Side-chain replacements in a nanobody against a DUF3293 protein

A protein surface that mixes hydrophobic side chains with charged and polar groups poses a double problem: a binder must cover the former while compensating the latter for the water it displaces. The DUF3293 domain-containing protein from Idiomarina presented such a site, spread over helices, strands and loops. None of the binders described here was made or assayed, and all structures and effects on binding are predictions.

Target sequence: MDATLLEHYKNTDYWFVVNGQKMTLSVGSTNSDFNTLCHDLNCKTGAFITAYNPQSRQLTFDENRERNQQLEAELVGFKGIRYFYGAGQDRSLQWPAEESFMVFGAQQQTVIDLARRYQQNAFLWIEYRHAAVLIDV

Starting nanobody (VHH) sequence: QVQLQESGGGLVQPGGSLRLSCAASGFLFNIPVMRWYRQAPGEEREFVAFITIRSGATNYADSVKGRFTISRDNGKNTLYLQMNSLKPEDTAVYFCVARDGFGRESWGQGTQVTVSS

Backbone model:
Amino acid sequence: MDATLLEHYKNTDYWFVVNGQKMTLSVGSTNSDFNTLCHDLNCKTGAFITAYNPQSRQLTFDENRERNQQLEAELVGFKGIRYFYGAGQDRSLQWPAEESFMVFGAQQQTVIDLARRYQQNAFLWIEYRHAAVLIDV
Amino acid sequence: QVQLQESGGGLVQPGGSLRLSCAASGFLFNIPVMRWYRQAPGEEREFVAFITIRSGATNYADSVKGRFTISRDNGKNTLYLQMNSLKPEDTAVYFCVARDGFGRESWGQGTQVTVSS
């Protein structure tokens, strides 16, 4: 992965909303809200994924919306998966915000396969009591 | 807690149409998807269609594709199921279902649809 792109991902807030409250993940950090939600959801894994901007190439709003509609329909079809709406938002404002899904309880390989199908360079992965990490796709 | 109330069921001849409504009220945060299910006598509940609240993505069971349309009214928290070209095998109680991001389901009481000569 390009070092510039990696630094962009590290400088991004990955937020999602639960009960009207915004929760934010960052690469390299643990997250107590995530750990609490794992208990509530009886799961140990989280993945932050999007279909926006394949290969980090900016698409139009309508193109990105259609791609995320397709991804969301796939998520709804997975038995036992729970998800919340969110977005990745670059702190330096070098990249537009990307509407995204915070997915609980998926196996990592399932998320890798989804990310590849939607031509994503990476996704954020977090496990109970561990720091969030980027997974190269 | 989400509360759901279906309406619009009834008796219709084969080939006819009905429009079901589901009014949603209560705590509506964290409801990413709403669904219609149906249950014929002596059978298990069967998925019919879903719509996602934010993105508007839809999906249908193969048995109803092209005949049924799920939609919603953004301003009134109302889910619809337009059912066209009805067949006797569509006879069932139809349920509106909201499943939140925690996996908790709220079900309506159901509305009876009967397709018969």
């Amino acid at each position: 992965m390009d070092a510039t792109l990696l630094e962009h991902y590290k400088n991004t807030d990955y937020w999602f909303v639960v009960n009207g409250q915004k929760m934010t993940l960052s690469v390299g950090s643990t997250n107590s809200d995530f750990n609490t939600l794992c208990h509530d959801l009886n799961c140990k894994t989280g993945a932050f994924i999007t279909a926006y901007n394949p290969q980090s190439r900016q698409l139009t709003f309508d193109e990105n919306r259609e791609r995320n509609q397709q991804l969301e329909a796939e998520l709804v079809g997975f038995k036992g998966i729970r998800y919340f709406y969110g977005a990745g938002q670059d702190r330096s404002l070098q990249w537009p915000a990307e509407e995204s899904f915070m997915v609980f309880g998926a196996q990592q390989q399932t998320v890798i396969d989804l990310a590849r199908r939607y031509q994503q360079n990476a996704f954020l992965w977090i496990e109970y009591r561990h720091a969030a990490v980027l997974i190269d796709v | 807690q989400v509360q759901l109330q279906e309406s619009g069921g009834g008796l219709v001849q084969p080939g006819g149409s009905l429009r079901l409504s589901c009014a949603a009220s209560g705590f509506l945060f964290n409801i990413p998807v709403m669904r219609w299910y149906r249950q014929a006598p002596g059978e298990e509940r069967e998925f019919v269609a879903f719509i996602t609240i934010r993105s508007g993505a839809t999906n249908y069971a193969d048995s109803v594709k092209g005949r049924f349309t799920i939609s919603r009214d953004n301003g009134k928290n109302t889910l619809y199921l337009q059912m066209n070209s009805l067949k006797p095998e569509d006879t069932a109680v139809y349920f509106c279902v909201a499943r939140d991001g925690f996996g908790r389901e709220s079900w309506g009481q159901g509305t009876q649809v009967t397709v018969s000569s």

Residues were numbered sequentially along each chain, not by an antibody scheme. Each candidate carried one replacement and was compared with the baseline, the best design up to that point.

The first candidate carried Phe102→Val in CDR3, where the phenylalanine lay against target Val18, Leu37, Leu41 and Phe84. Computed binding went down sharply, and no reliable bound arrangement emerged. Valine is also hydrophobic, but was probably too short to fill this nonpolar patch between helix and strands.

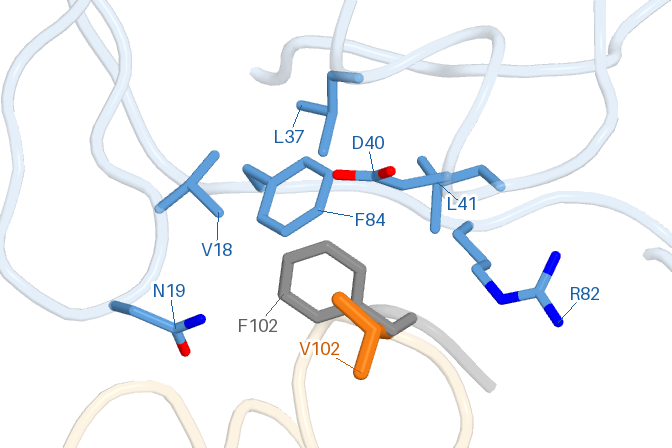
Phe102→Val is shown with the old side chain in gray, the new one in orange and target residues, including Val18, Leu37, Leu41 and Phe84, in blue. Throughout, dashed lines are the polar contacts of just the one model drawn; a bond that most other predictions lack is treated as absent in the text.

Asn30→Tyr changed a CDR1 residue that hydrogen-bonded to the backbone and side chain of target Asn19 and touched Phe84. The modelled interaction stayed about as strong, and the replacement was not kept. Tyrosine preserved the backbone bond and rested on target Asn19 and Gly20, while binder Arg54 lost its backbone bond to target Tyr85. Gains and losses may have cancelled.

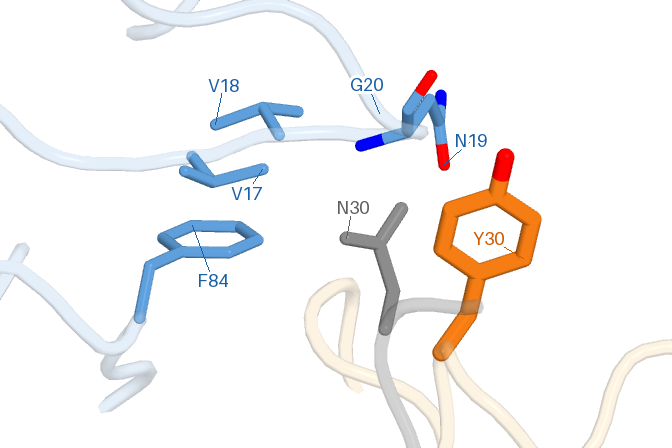
Asn30→Tyr is shown beside target Asn19, Gly20 and Phe84.

In CDR2, Ser55→Gly removed a side chain that hydrogen-bonded to target Glu72, at a residue that also touched Gln69 and bonded to it through the main chain. By the model, this candidate was far less likely to bind, and its placement was uncertain. Loss of the hydroxyl and a more flexible loop could both have contributed.

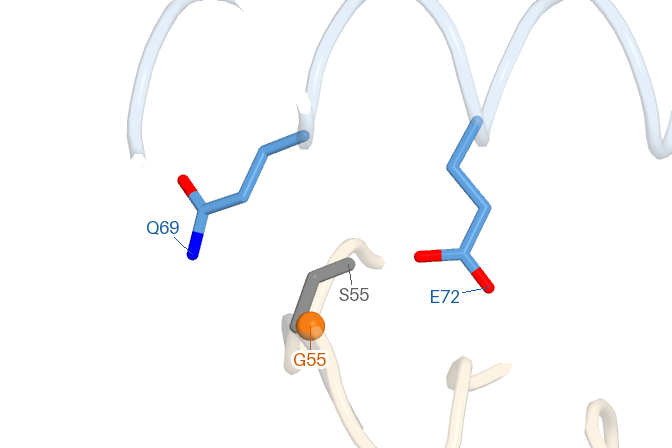
Ser55→Gly is shown with target Gln69 and Glu72.

Gly103→Trp placed a large ring at a CDR3 position that had only grazed target Arg82. The modelled interaction became much weaker, with no dependable structure to inspect. The loop may have needed glycine's small size or its unusual backbone freedom.

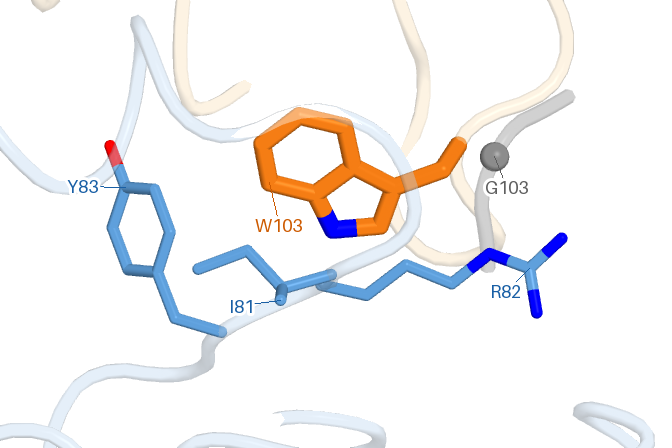
Gly103→Trp is shown near target Ile81, Arg82 and Tyr83.

Arg54→Leu altered a CDR2 residue that lay against target Tyr85, bonded to it through the main chain and formed a salt bridge with target Glu99. Computed binding fell steeply, and the complex could not be modelled with confidence. A shorter, branched, purely aliphatic side chain probably matched this aromatic and polar surface poorly.

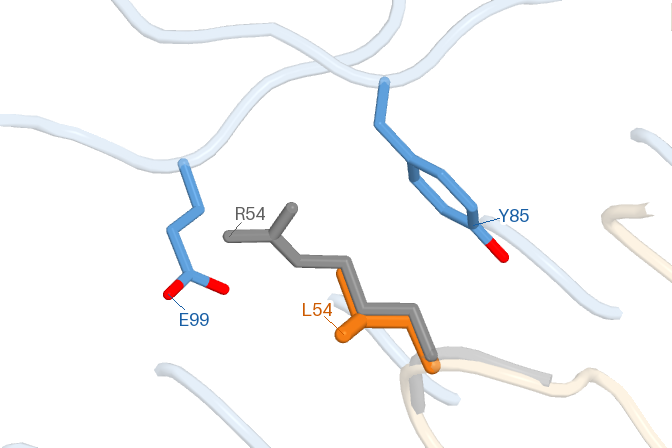
Arg54→Leu is shown with target Tyr85 and Glu99.

Asn30→Asp exchanged an amide for a carboxylate at the residue that touched target Phe84 and bonded to both backbone and side chain of Asn19. Computed binding went up, and this candidate became the baseline. Aspartate kept the bond to the target backbone, gave up the one to the side chain and gained contact with target Val18. A carboxylate can accept a strong hydrogen bond from a backbone NH, which may explain a gain that the contacts alone did not.

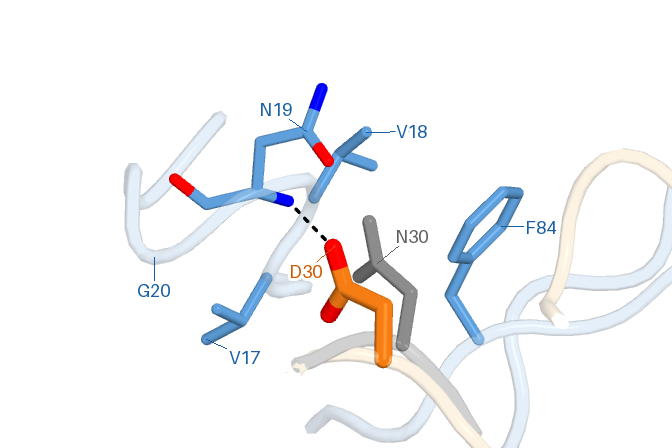
Asn30→Asp is shown beside target Val18, Asn19 and Phe84.

With Asp30 in place, Phe50→Val shortened a CDR2 side chain that covered Ala73 and Val76 on a target helix. The model rated the candidate far less likely to bind and found no convincing placement for it. Valine presumably could not reach the small nonpolar side chains that the ring had covered.

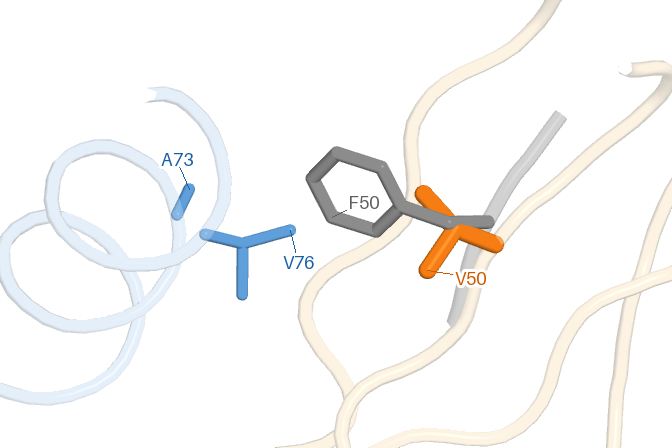
Phe50→Val is shown with target Ala73 and Val76.

Ser55→Lys put a long, positive side chain where serine had bonded to target Gln69 and Glu72. The modelled interaction weakened greatly, leaving no trustworthy contacts. Nearby acidic residues were apparently not enough to favor lysine, perhaps because confining its flexible chain and stripping water from its charge cost too much.

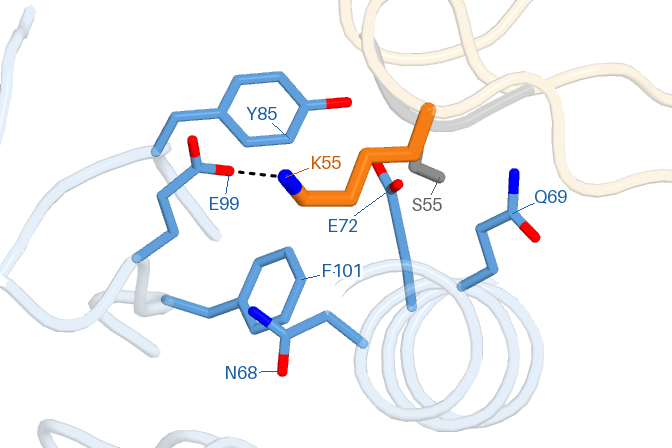
Ser55→Lys is shown among target Asn68, Gln69, Glu72 and Glu99.

Gly103→Tyr introduced a phenol ring at the glycine that lightly brushed target Arg82. Computed binding dropped by a large margin. Yet the tyrosine settled against Arg82, binder Asp30 gained contacts with target Asn19 and Gly20, and binder Phe102 reached target Asp40. These additions did not explain the loss; together with the tryptophan result, it suggested that bulky residues strained this loop.

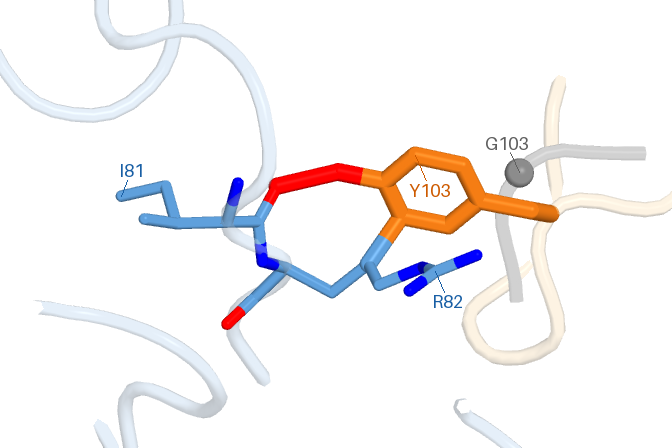
Gly103→Tyr is shown near target Ile81 and Arg82.

Ala57→Leu enlarged a CDR2 residue that sat against target Gln69. This candidate was much less likely to bind, by the model, and its bound geometry was unresolved. The space beside the helix may have admitted little more than a methyl group.

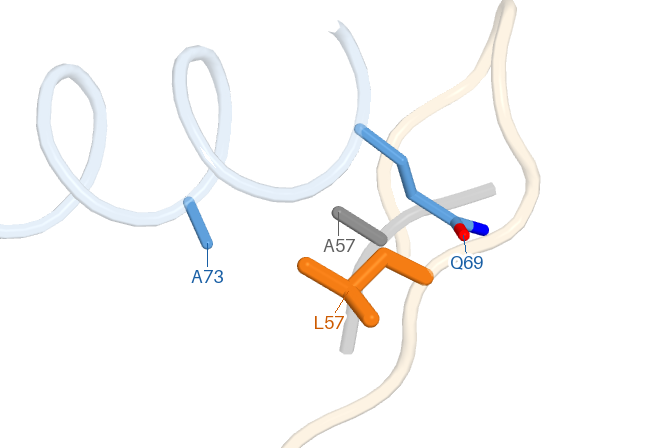
Ala57→Leu is shown with target Gln69 and Ala73.

Gly101→Met added a side chain to a CDR3 residue in marginal contact with target Leu41, Arg82, Tyr83 and Phe84. The modelled interaction became far weaker. Methionine lay against target Val18 and Phe84, while binder Phe102 lost those same partners. It appeared to displace the aromatic ring from part of a patch that was already well occupied.

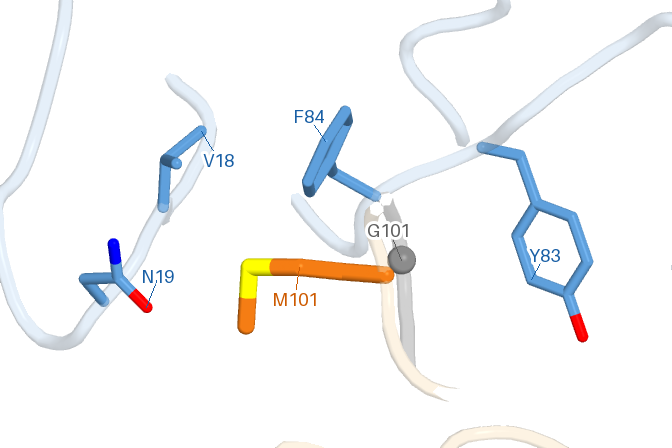
Gly101→Met is shown beside target Val18, Tyr83 and Phe84.

Ser55→Tyr replaced the small hydroxyl residue at target Gln69 and Glu72 with an aromatic one. The modelled interaction grew stronger, and Tyr55 joined Asp30 in the baseline. Tyrosine contacted target Arg65, Asn68, Gln69, Glu72, Tyr85 and Phe101, hydrogen-bonding to Asn68 and Glu99 through its hydroxyl and to Gln69 and Glu72 through its backbone. Binder Arg54 gained a backbone bond to target Arg65, and contact with target Ala73 passed from binder Phe50 to Ala57. A rigid ring with a polar tip probably filled the space between helix and strands as neither glycine nor lysine could.

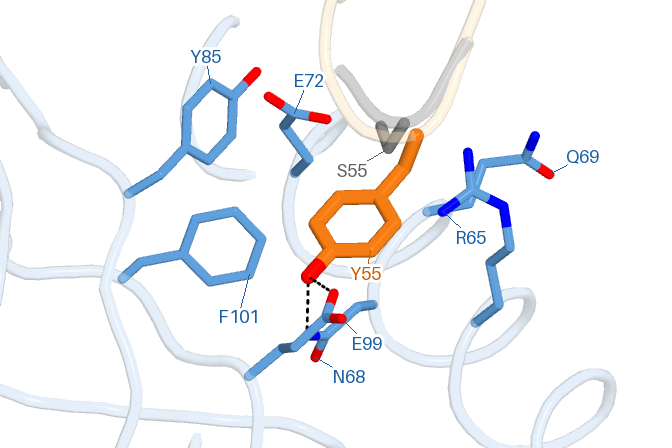
Ser55→Tyr is shown among target Arg65, Asn68, Gln69, Glu72, Glu99 and Phe101.

Phe29→Leu changed a CDR1 residue resting on the target loop at Asn19 and Gly20. Computed binding was essentially unchanged, and the baseline kept phenylalanine. Leucine touched only Asn19, suggesting that the ring and its contact with Gly20 contributed little.

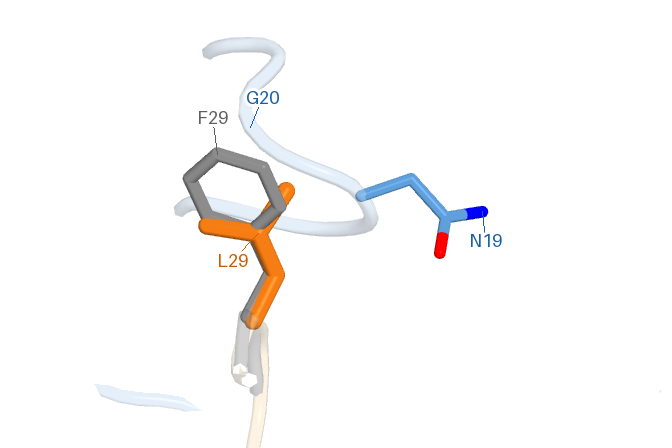
Phe29→Leu is shown with target Asn19 and Gly20.

Arg54→Tyr replaced the residue that lay along target Tyr85 and made backbone bonds to it and to Arg65. By the model, binding was about as likely as before, so arginine stayed. Tyrosine contacted target Glu72, Tyr83 and Tyr85, with a backbone bond to Glu72. Meanwhile binder Pro32 and Tyr55 lost their contacts with target Tyr85, and binder Arg99 came close to the like-charged target Arg82. Aromatic packing may have offset these costs, and a positive charge at position 54 seemed dispensable.

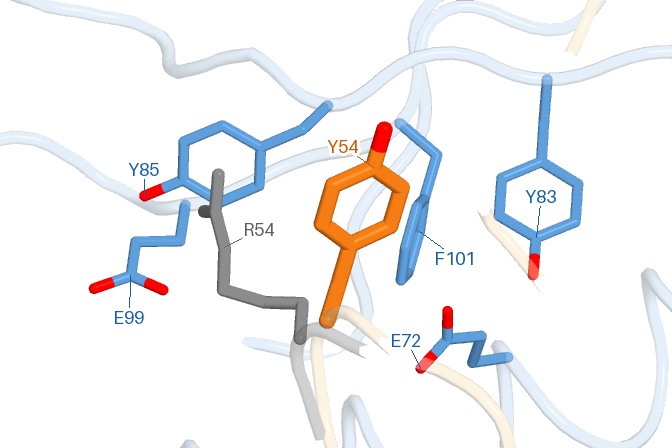
Arg54→Tyr is shown near target Glu72, Tyr83, Tyr85 and Glu99.

Pro32→Val altered a CDR1 residue that nestled against target Tyr83 and Tyr85 and bonded to the latter through its backbone. Computed binding rose, and Val32 was carried forward. Valine preserved those contacts, and binder Gly101 gained a backbone-to-backbone hydrogen bond with target Tyr83, although binder Phe29 and Tyr55 lost touch with target Asn19 and Tyr85, respectively. Releasing proline's constraint may have let the loops settle better against the target strand.

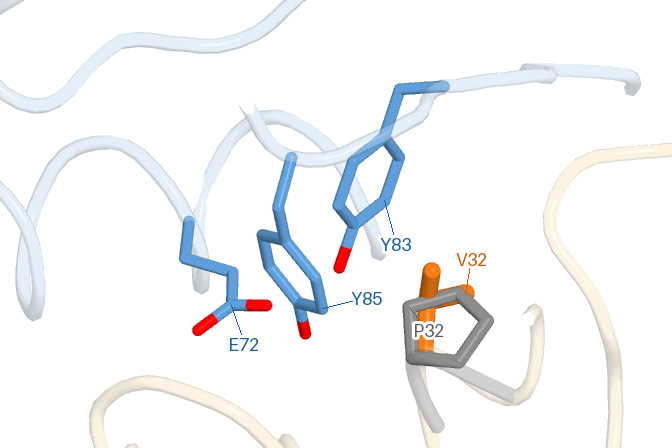
Pro32→Val is shown with target Glu72, Tyr83 and Tyr85.

Arg54→Asn shortened the residue that covered target Tyr85, paired with Glu99 and made backbone bonds to Arg65 and Tyr85. The modelled interaction weakened severely. Asparagine bonded to target Glu72 and still touched Tyr85, and binder Phe102 gained a backbone bond to target Arg82. However, binder Val32 lost its bond to target Tyr85, and binder Phe27 and Asp30 parted from target Asn19 and Phe84, respectively. Since tyrosine was tolerated and leucine was not, the position probably needed a long side chain ending in a broad, flat group.

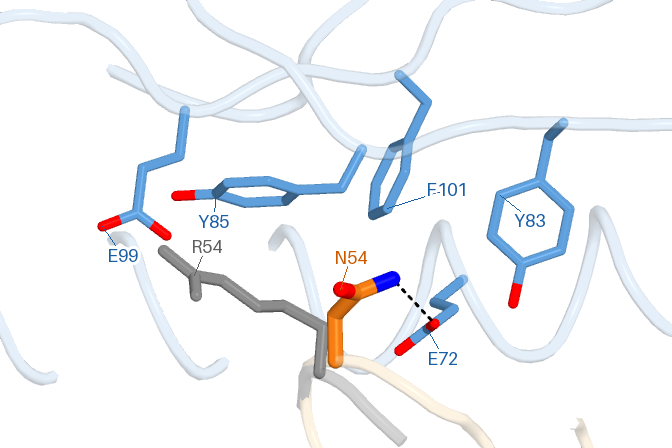
Arg54→Asn is shown near target Glu72, Tyr85 and Glu99.

The best design combined Asn30→Asp, Ser55→Tyr and Pro32→Val. By the model, it was far more likely to bind than the starting nanobody, and its interface was predicted with confidence.

Final nanobody sequence: QVQLQESGGGLVQPGGSLRLSCAASGFLFDIVVMRWYRQAPGEEREFVAFITIRYGATNYADSVKGRFTISRDNGKNTLYLQMNSLKPEDTAVYFCVARDGFGRESWGQGTQVTVSS

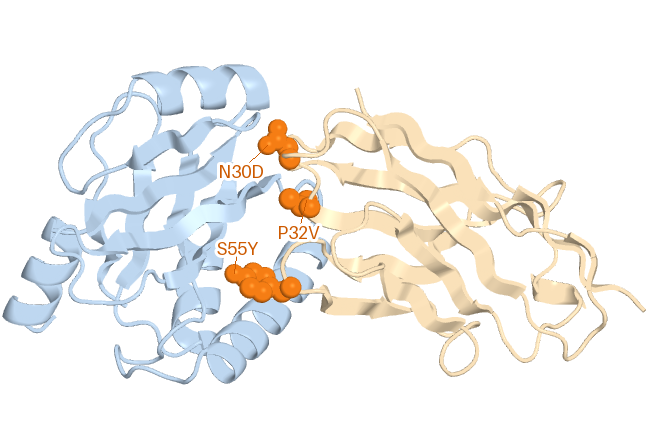
The final complex is shown with the target in pale blue, the binder in pale orange and the side chains that differ from the start as orange spheres.

Overall, the predictions favored large hydrophobic rings at binder position 102, over target Val18, Leu37, Leu41 and Phe84, and at position 50, over target Val76. They favored tyrosine at 55, linking target Asn68 and Glu99, and a long, flat-ended residue such as arginine or tyrosine at 54, against target Tyr85. In CDR1 they preferred aspartate at 30, facing the backbone of target Asn19, and valine at 32, against target Tyr83 and Tyr85, while position 29 accepted either phenylalanine or leucine. They argued against shrinking binder residues 50, 54 or 102, against glycine or lysine at 55, and against adding bulk at binder Ala57, Gly101 or Gly103, even where that bulk created new contacts.